# Shaping a minibinder against the toxin RelE

A proline, set where a strand gives way to a helix, marks this site on the addiction module toxin RelE from Gammaproteobacteria. The binder is a 64-residue miniprotein. Every structure here, and every gain, loss or neutral effect, is a computational estimate rather than a measurement.

Target sequence: MSHAIEFIETPTFTRQIQAIATDDELKELQRTLIAQPDKGDLIQGTGGLRKIRMALGNQGKSGGARVIYFLATAERIYLILAYPKSVKDSLTPAEKAALKTLTHQLKGEVSK

Starting binder: MKITIKELKIILKMWEILSGGKSDPDKLEYESKEDEDGILHIKLFPDGDPESELTVRIRSIPKQ

Predicted structure:
């Protein structure tokens, strides 16, 4: 039985999150996901990615950032993308197709 | 520097994905560093090219 959840950031996520949030804000999201890993809504057409809002400073839920993640196992979460909701409302079909390829490759890790 | 075998396998898989499967694994170079907050930083250099550096961060948080 694992005593921890591993959060693995893609290079894109790291670049994006460092531009928009403090590490304390990221840690708060990570603690939320520890409490309820499947809290984010599934995104159709991506092979299992989820989206969840992250609060930024005093802006509240509607003004925060969107985090895209993959719940690979109960103890392993991949953090894929982060962006302010004001910058991007939804993923395009082409983006969803590319992300589906990524999740398929990541699922090859899960059977271990 | 301390990395589990499971973390190493994840890093190698991420490298395969990020390189598009075209890189020679004998040319893969990496650096690993744990910062003061316990975050593991893995720098990958696909095909040994220092200009192609990619960074993967890993944070493990206890469930309690």

Initially, the binder's third strand and tail pair backbone to backbone with target His3, Ile5, Phe7 and Glu9. Its first helix lies against target Pro11, Tyr78, Leu102 and their neighbors.

## 1. Ile5Leu and Ile17Val

What do Ile5Leu and Ile17Val do for the starting binder's helix?

They are predicted to be strongly beneficial, and this design becomes the current lead. Position 5 has no lasting contact either way, while position 17 moves from target Leu102 and Gln105 to Ala98 and Leu99. Binder Met1, Lys2 and Thr4 gain contacts with target Glu6, Arg76 and Glu109, respectively. The helix seems to settle differently, though neither substitution can be credited alone.

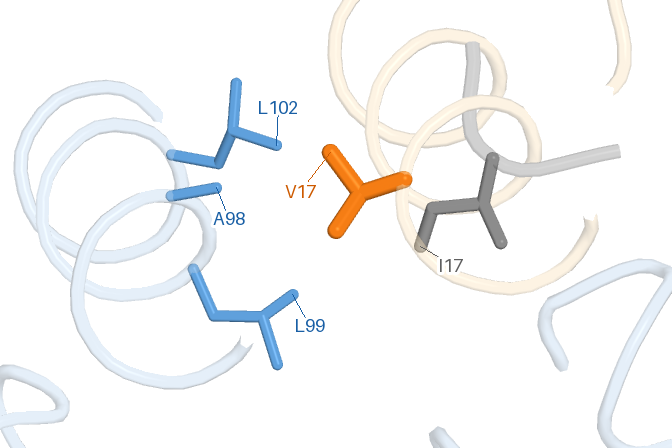
Ile17Val, old side chain gray and new orange, with target Ala98, Leu99 and Leu102 in blue and the old binder overlaid on the new pose. Throughout, dashed lines are the polar contacts of just the one model drawn; the description keeps to bonds found in a majority of the models.

## 2. Ile3Leu and Ser60Thr

How do Ile3Leu, near the N-terminus, and Ser60Thr, in the third strand, fare?

The pair comes out far behind in the prediction. Leu3 loses faint contacts with target Ile8 and Arg76, and Thr60 lacks serine's hydrogen bond to target Glu6. The binder shifts and sheds its new N-terminal contacts, which may explain the drop.

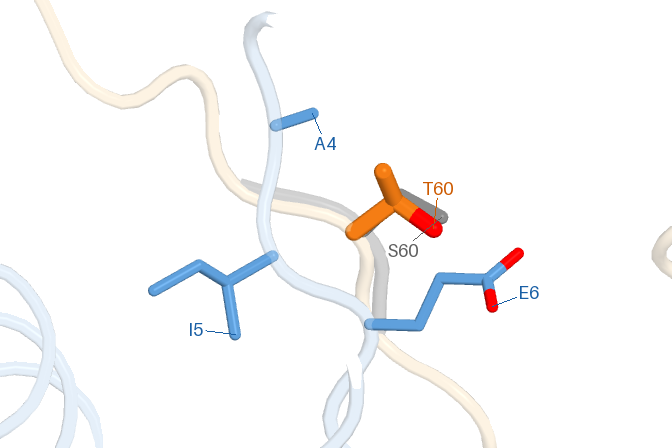
Ser60Thr beside target Ala4, Ile5 and Glu6.

## 3. Glu51Ser

What follows when Glu51Ser removes a loop charge?

The substitution is predicted to be neutral and is not kept. Neither side chain steadily touches RelE.

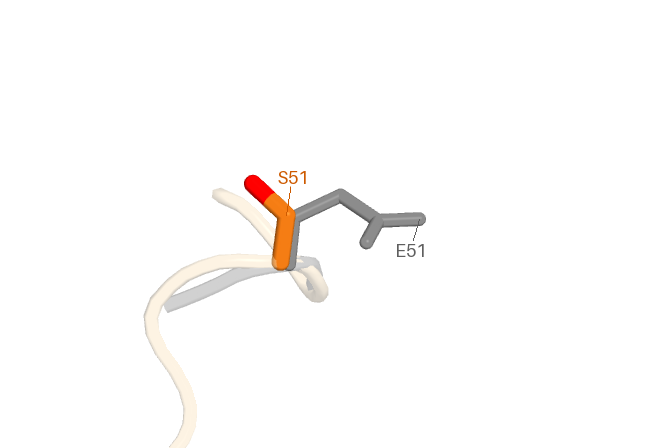
Glu51Ser, with no target residue near enough to draw.

## 4. Ile10Ser

How does the helix respond to Ile10Ser?

The calculation strongly disfavors it. Ile10 rests against target Leu102, Gln105 and Leu106. In a shifted pose, Ser10 instead hydrogen-bonds to target Glu6 and Arg76, and the N-terminal contacts disappear. A small polar group apparently cannot replace hydrophobic bulk against the target's helix.

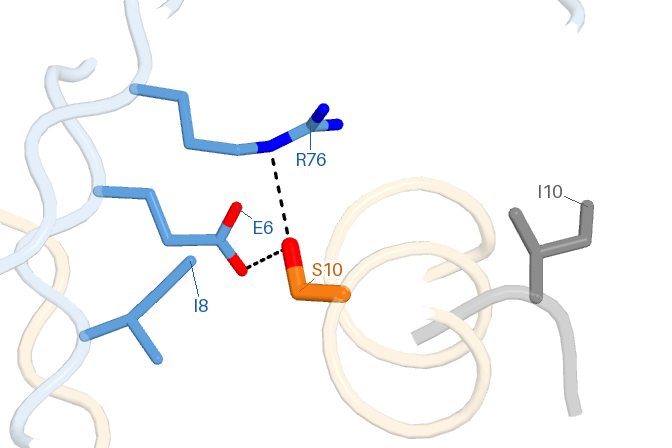
Ile10Ser in overlay, with target Glu6, Ile8 and Arg76.

## 5. Leu18Tyr

What does an aromatic ring bring in Leu18Tyr?

The predicted effect is strongly negative. Leu18 nestles against target Thr12 and Leu81, whereas Tyr18 meets Thr10 and Pro11. The binder again shifts and loses its N-terminal contacts, suggesting that the ring does not fit leucine's space.

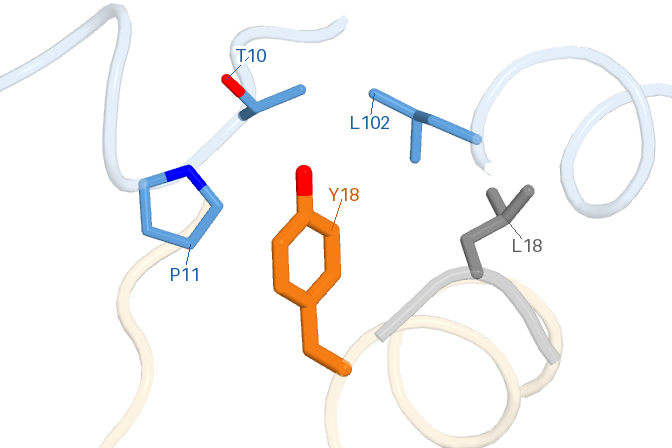
Leu18Tyr in overlay, with target Thr10, Pro11 and Leu102.

## 6. Ile11Lys and Ser60Thr

What happens when Ile11Lys accompanies Ser60Thr?

This design underperforms heavily in silico. In the helix, Lys11 gives up isoleucine's packing against target Thr10 and Tyr78, plausibly because burying a charge is costly. Thr60 again lacks the bond to target Glu6, so the blame cannot be apportioned.

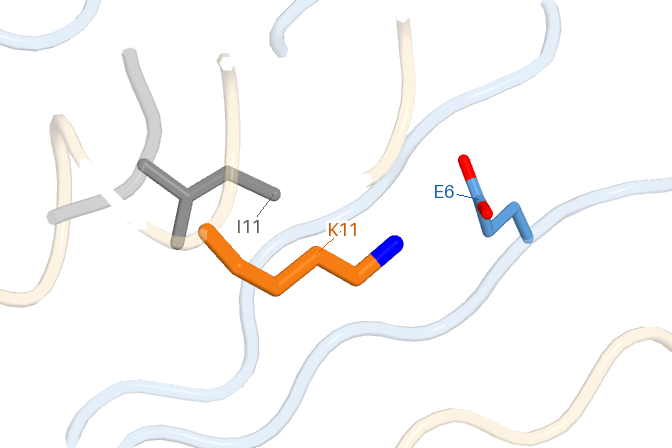
Ile11Lys in overlay, with target Glu6.

## 7. Arg57Val and Arg59Met

Where do Arg57Val and Arg59Met, both in the third strand, leave the design?

It comes out level in the prediction, and the arginines stay. Their salt bridges to target Glu9 and Asp23 vanish in the variant, but backbone hydrogen bonds to Glu9 and Phe7 persist. Strand pairing may matter more here than charge.

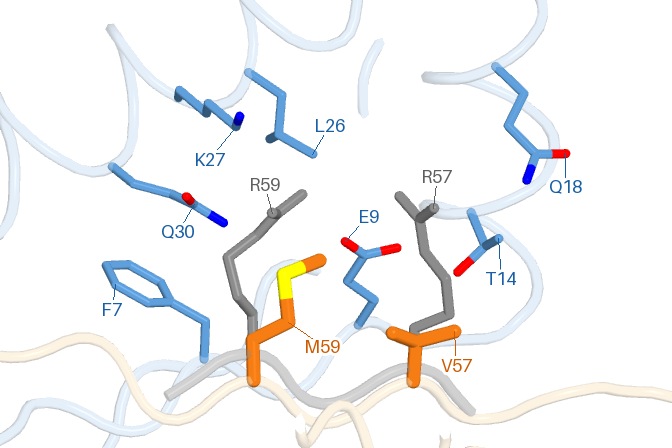
Arg57Val and Arg59Met near target Phe7, Glu9, Thr14, Lys27 and Gln30.

## 8. Ser60Glu

What comes of adding an acid to that strand with Ser60Glu?

The predicted effect is negligible, and serine stays. Glu60 trades the hydrogen bond to target Glu6 for packing against Ala4 and Glu6, despite the like charge. Losing that bond therefore seems insufficient to explain rounds 2 and 6.

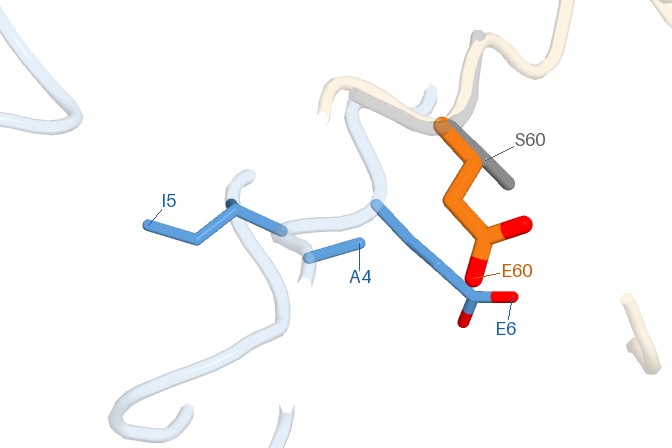
Ser60Glu alongside target Ala4, Ile5 and Glu6.

## 9. Ile10Leu

How does Ile10Leu compare with the current lead?

The calculation finds little difference, so isoleucine remains. Leu10 holds target Gln105 and Leu106, though not Leu102. Set beside the serine result, this suggests that hydrophobic bulk matters more than exact branching.

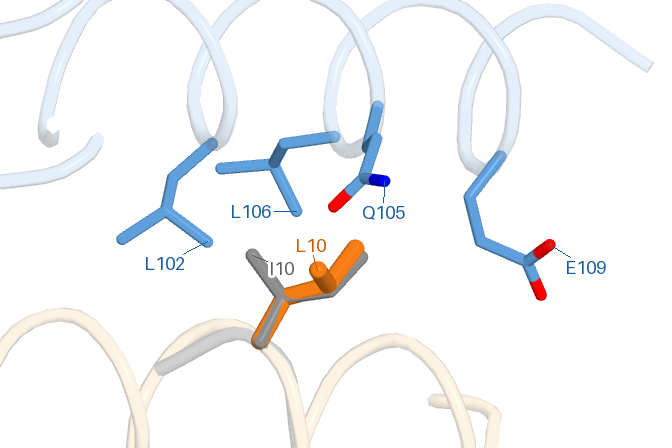
Ile10Leu facing target Leu102, Gln105, Leu106 and Glu109.

## 10. Ile61Val

What does trimming a strand side chain with Ile61Val do?

It is predicted to be neutral and is not adopted. Val61 no longer reaches target Gln30, but keeps the backbone bond to Ile5 and the packing against Phe7 and Ile34, which appear to suffice.

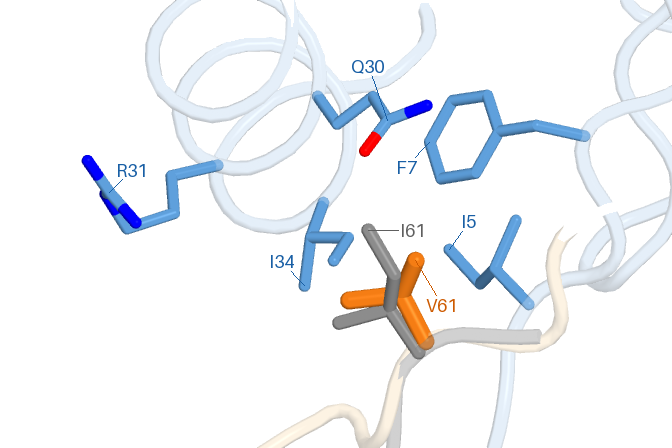
Ile61Val among target Ile5, Phe7, Gln30 and Ile34.

## 11. Ser52Lys

What results when Ser52Lys adds a loop charge?

It is favored by the calculation and joins the current lead. Neither residue steadily contacts RelE, and binder Arg57 merely loses its contact with target Thr14. The contacts do not explain the gain.

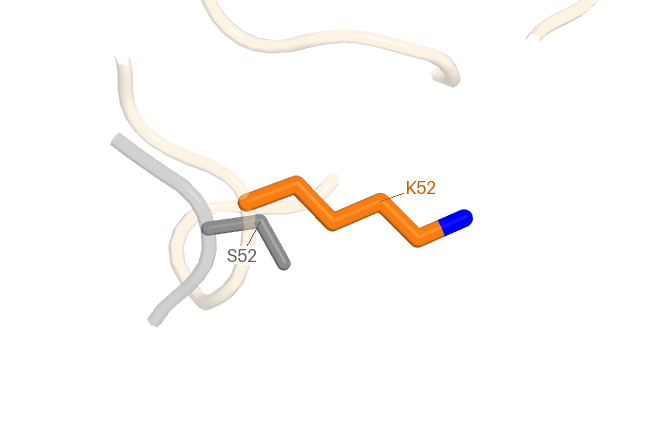
Ser52Lys, with no target residue close enough to show.

## 12. Arg57Pro and Pro62Phe

How does the third strand take Arg57Pro with Pro62Phe?

The pair is predicted to be deleterious. Pro57 keeps a backbone bond to target Glu9 but loses the salt bridge, while Phe62 leans on target Ala4. Binder Arg59 also loses its hydrogen bond to target Gln30. Since round 7 tolerates both losses, proline's rigidity or the new ring may be responsible.

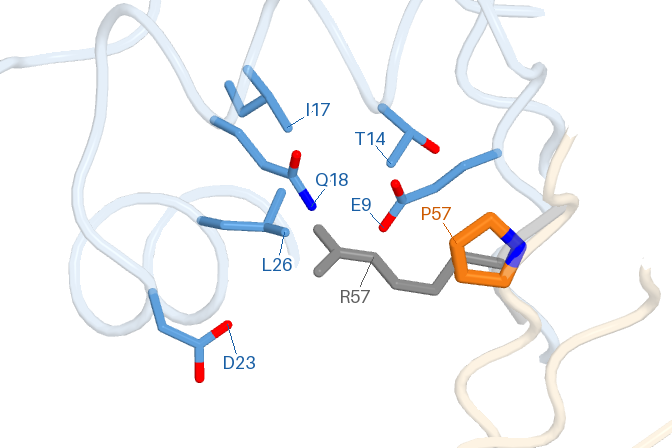
Arg57Pro near target Glu9, Thr14 and Asp23.

## 13. Glu7Asp and Leu54Met

What is the effect of Glu7Asp in the helix with Leu54Met in the third strand?

The design comes out behind in the prediction. Asp7 retains the salt bridge to target Arg76 but loses the hydrogen bond to Tyr78 and the contact with Val110. Met54 touches target Pro11 as leucine does. Aspartate's shorter reach is a plausible cause, though not an isolated one.

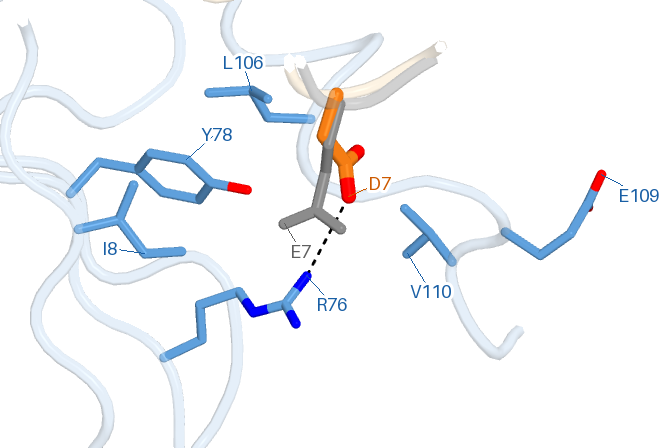
Glu7Asp with target Arg76, Tyr78 and Val110.

## 14. Met14Ile and Lys63Phe

What about Met14Ile in the helix and Lys63Phe in the tail?

Together they roughly match the current lead in silico, and neither is kept. Ile14 stays on target Leu102 and swaps Ile80 for Leu99. Phe63 keeps the backbone bond to target His3, exchanging the Glu75 salt bridge for contact with Ile34. These trades may balance.

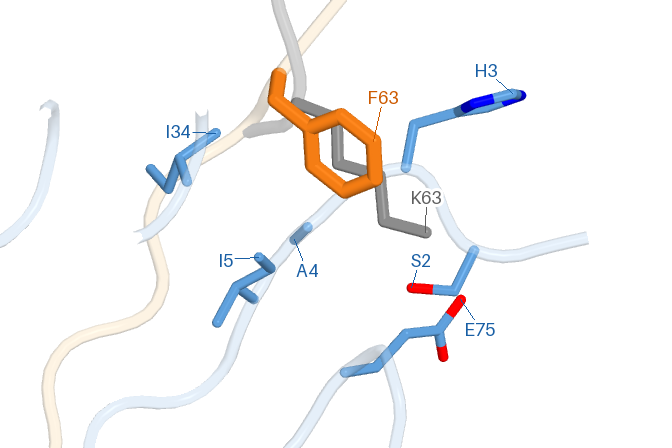
Lys63Phe near target His3, Ile34 and Glu75.

## 15. Lys6Tyr and Glu7Gln

What happens when Lys6Tyr and Glu7Gln remove adjacent helix charges?

The predicted effect is sharply negative. Tyr6 leaves target Glu109 for Glu6 and Arg76. Gln7 also turns to target Glu6, abandoning Arg76, Tyr78 and Val110. As in round 13, disrupting the glutamate's network may be costly, but the accompanying substitution could contribute.

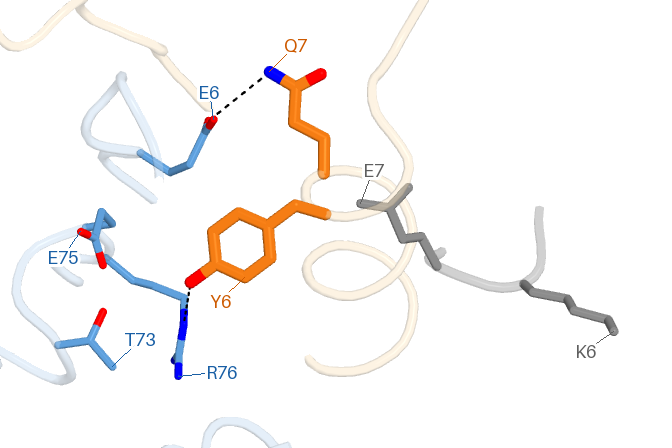
Lys6Tyr and Glu7Gln in overlay, with target Glu6, Glu75 and Arg76.

## 16. Lys2Glu and Lys6Phe

How do Lys2Glu and Lys6Phe play out around the start of the helix?

They are strongly disfavored by the calculation. Glu2 loses the backbone hydrogen bond to target Arg76 and grazes Glu6, where like charges may repel. Phe6 still meets target Glu109 and removes a positive charge near Lys112, but binder Ile10 loses target Leu106. Either substitution could be at fault.

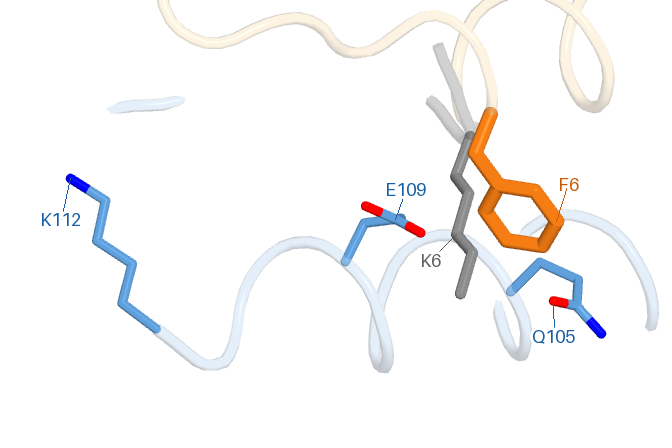
Lys6Phe beside target Gln105, Glu109 and Lys112.

## What RelE wants from a binder

The best design, from round 11, carries Ile5Leu, Ile17Val and Ser52Lys. It far outperforms the start in silico, and its interface is confidently predicted.

Final binder: MKITLKELKIILKMWEVLSGGKSDPDKLEYESKEDEDGILHIKLFPDGDPEKELTVRIRSIPKQ

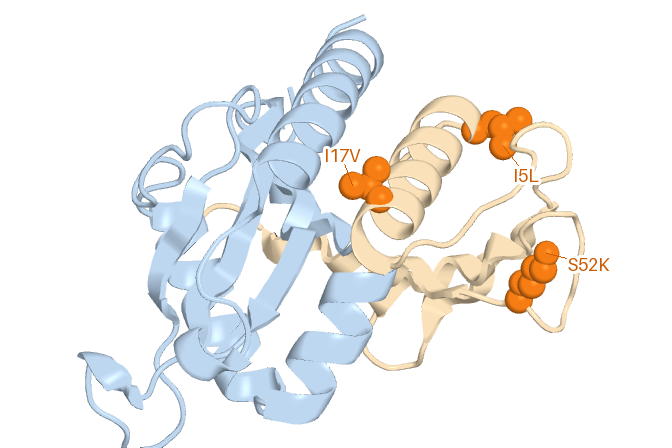
The final complex, with RelE pale blue, the binder pale orange and side chains differing from the start as orange spheres.

The predictions favor a binder whose positions 57, 59, 61 and 63 pair through the backbone with RelE, with some latitude in side chains. On the binder's helix, they favor isoleucine or leucine at 10 and leucine over tyrosine at 18. Less directly, paired substitutions support glutamate at 7, isoleucine at 11, valine at 17 with leucine at 5, and lysines at 2 and 6. Lysine at 52 is favored without an evident contact.

The calculations argue against serine at 10 and tyrosine at 18 and, more tentatively, against aromatics at 6, lysine at 11, proline at 57 and threonine at 60. They also favor keeping the N-terminus anchored: every large setback loses at least one of the hydrogen bonds from binder Lys2 and Thr4 to target Arg76 and Glu109.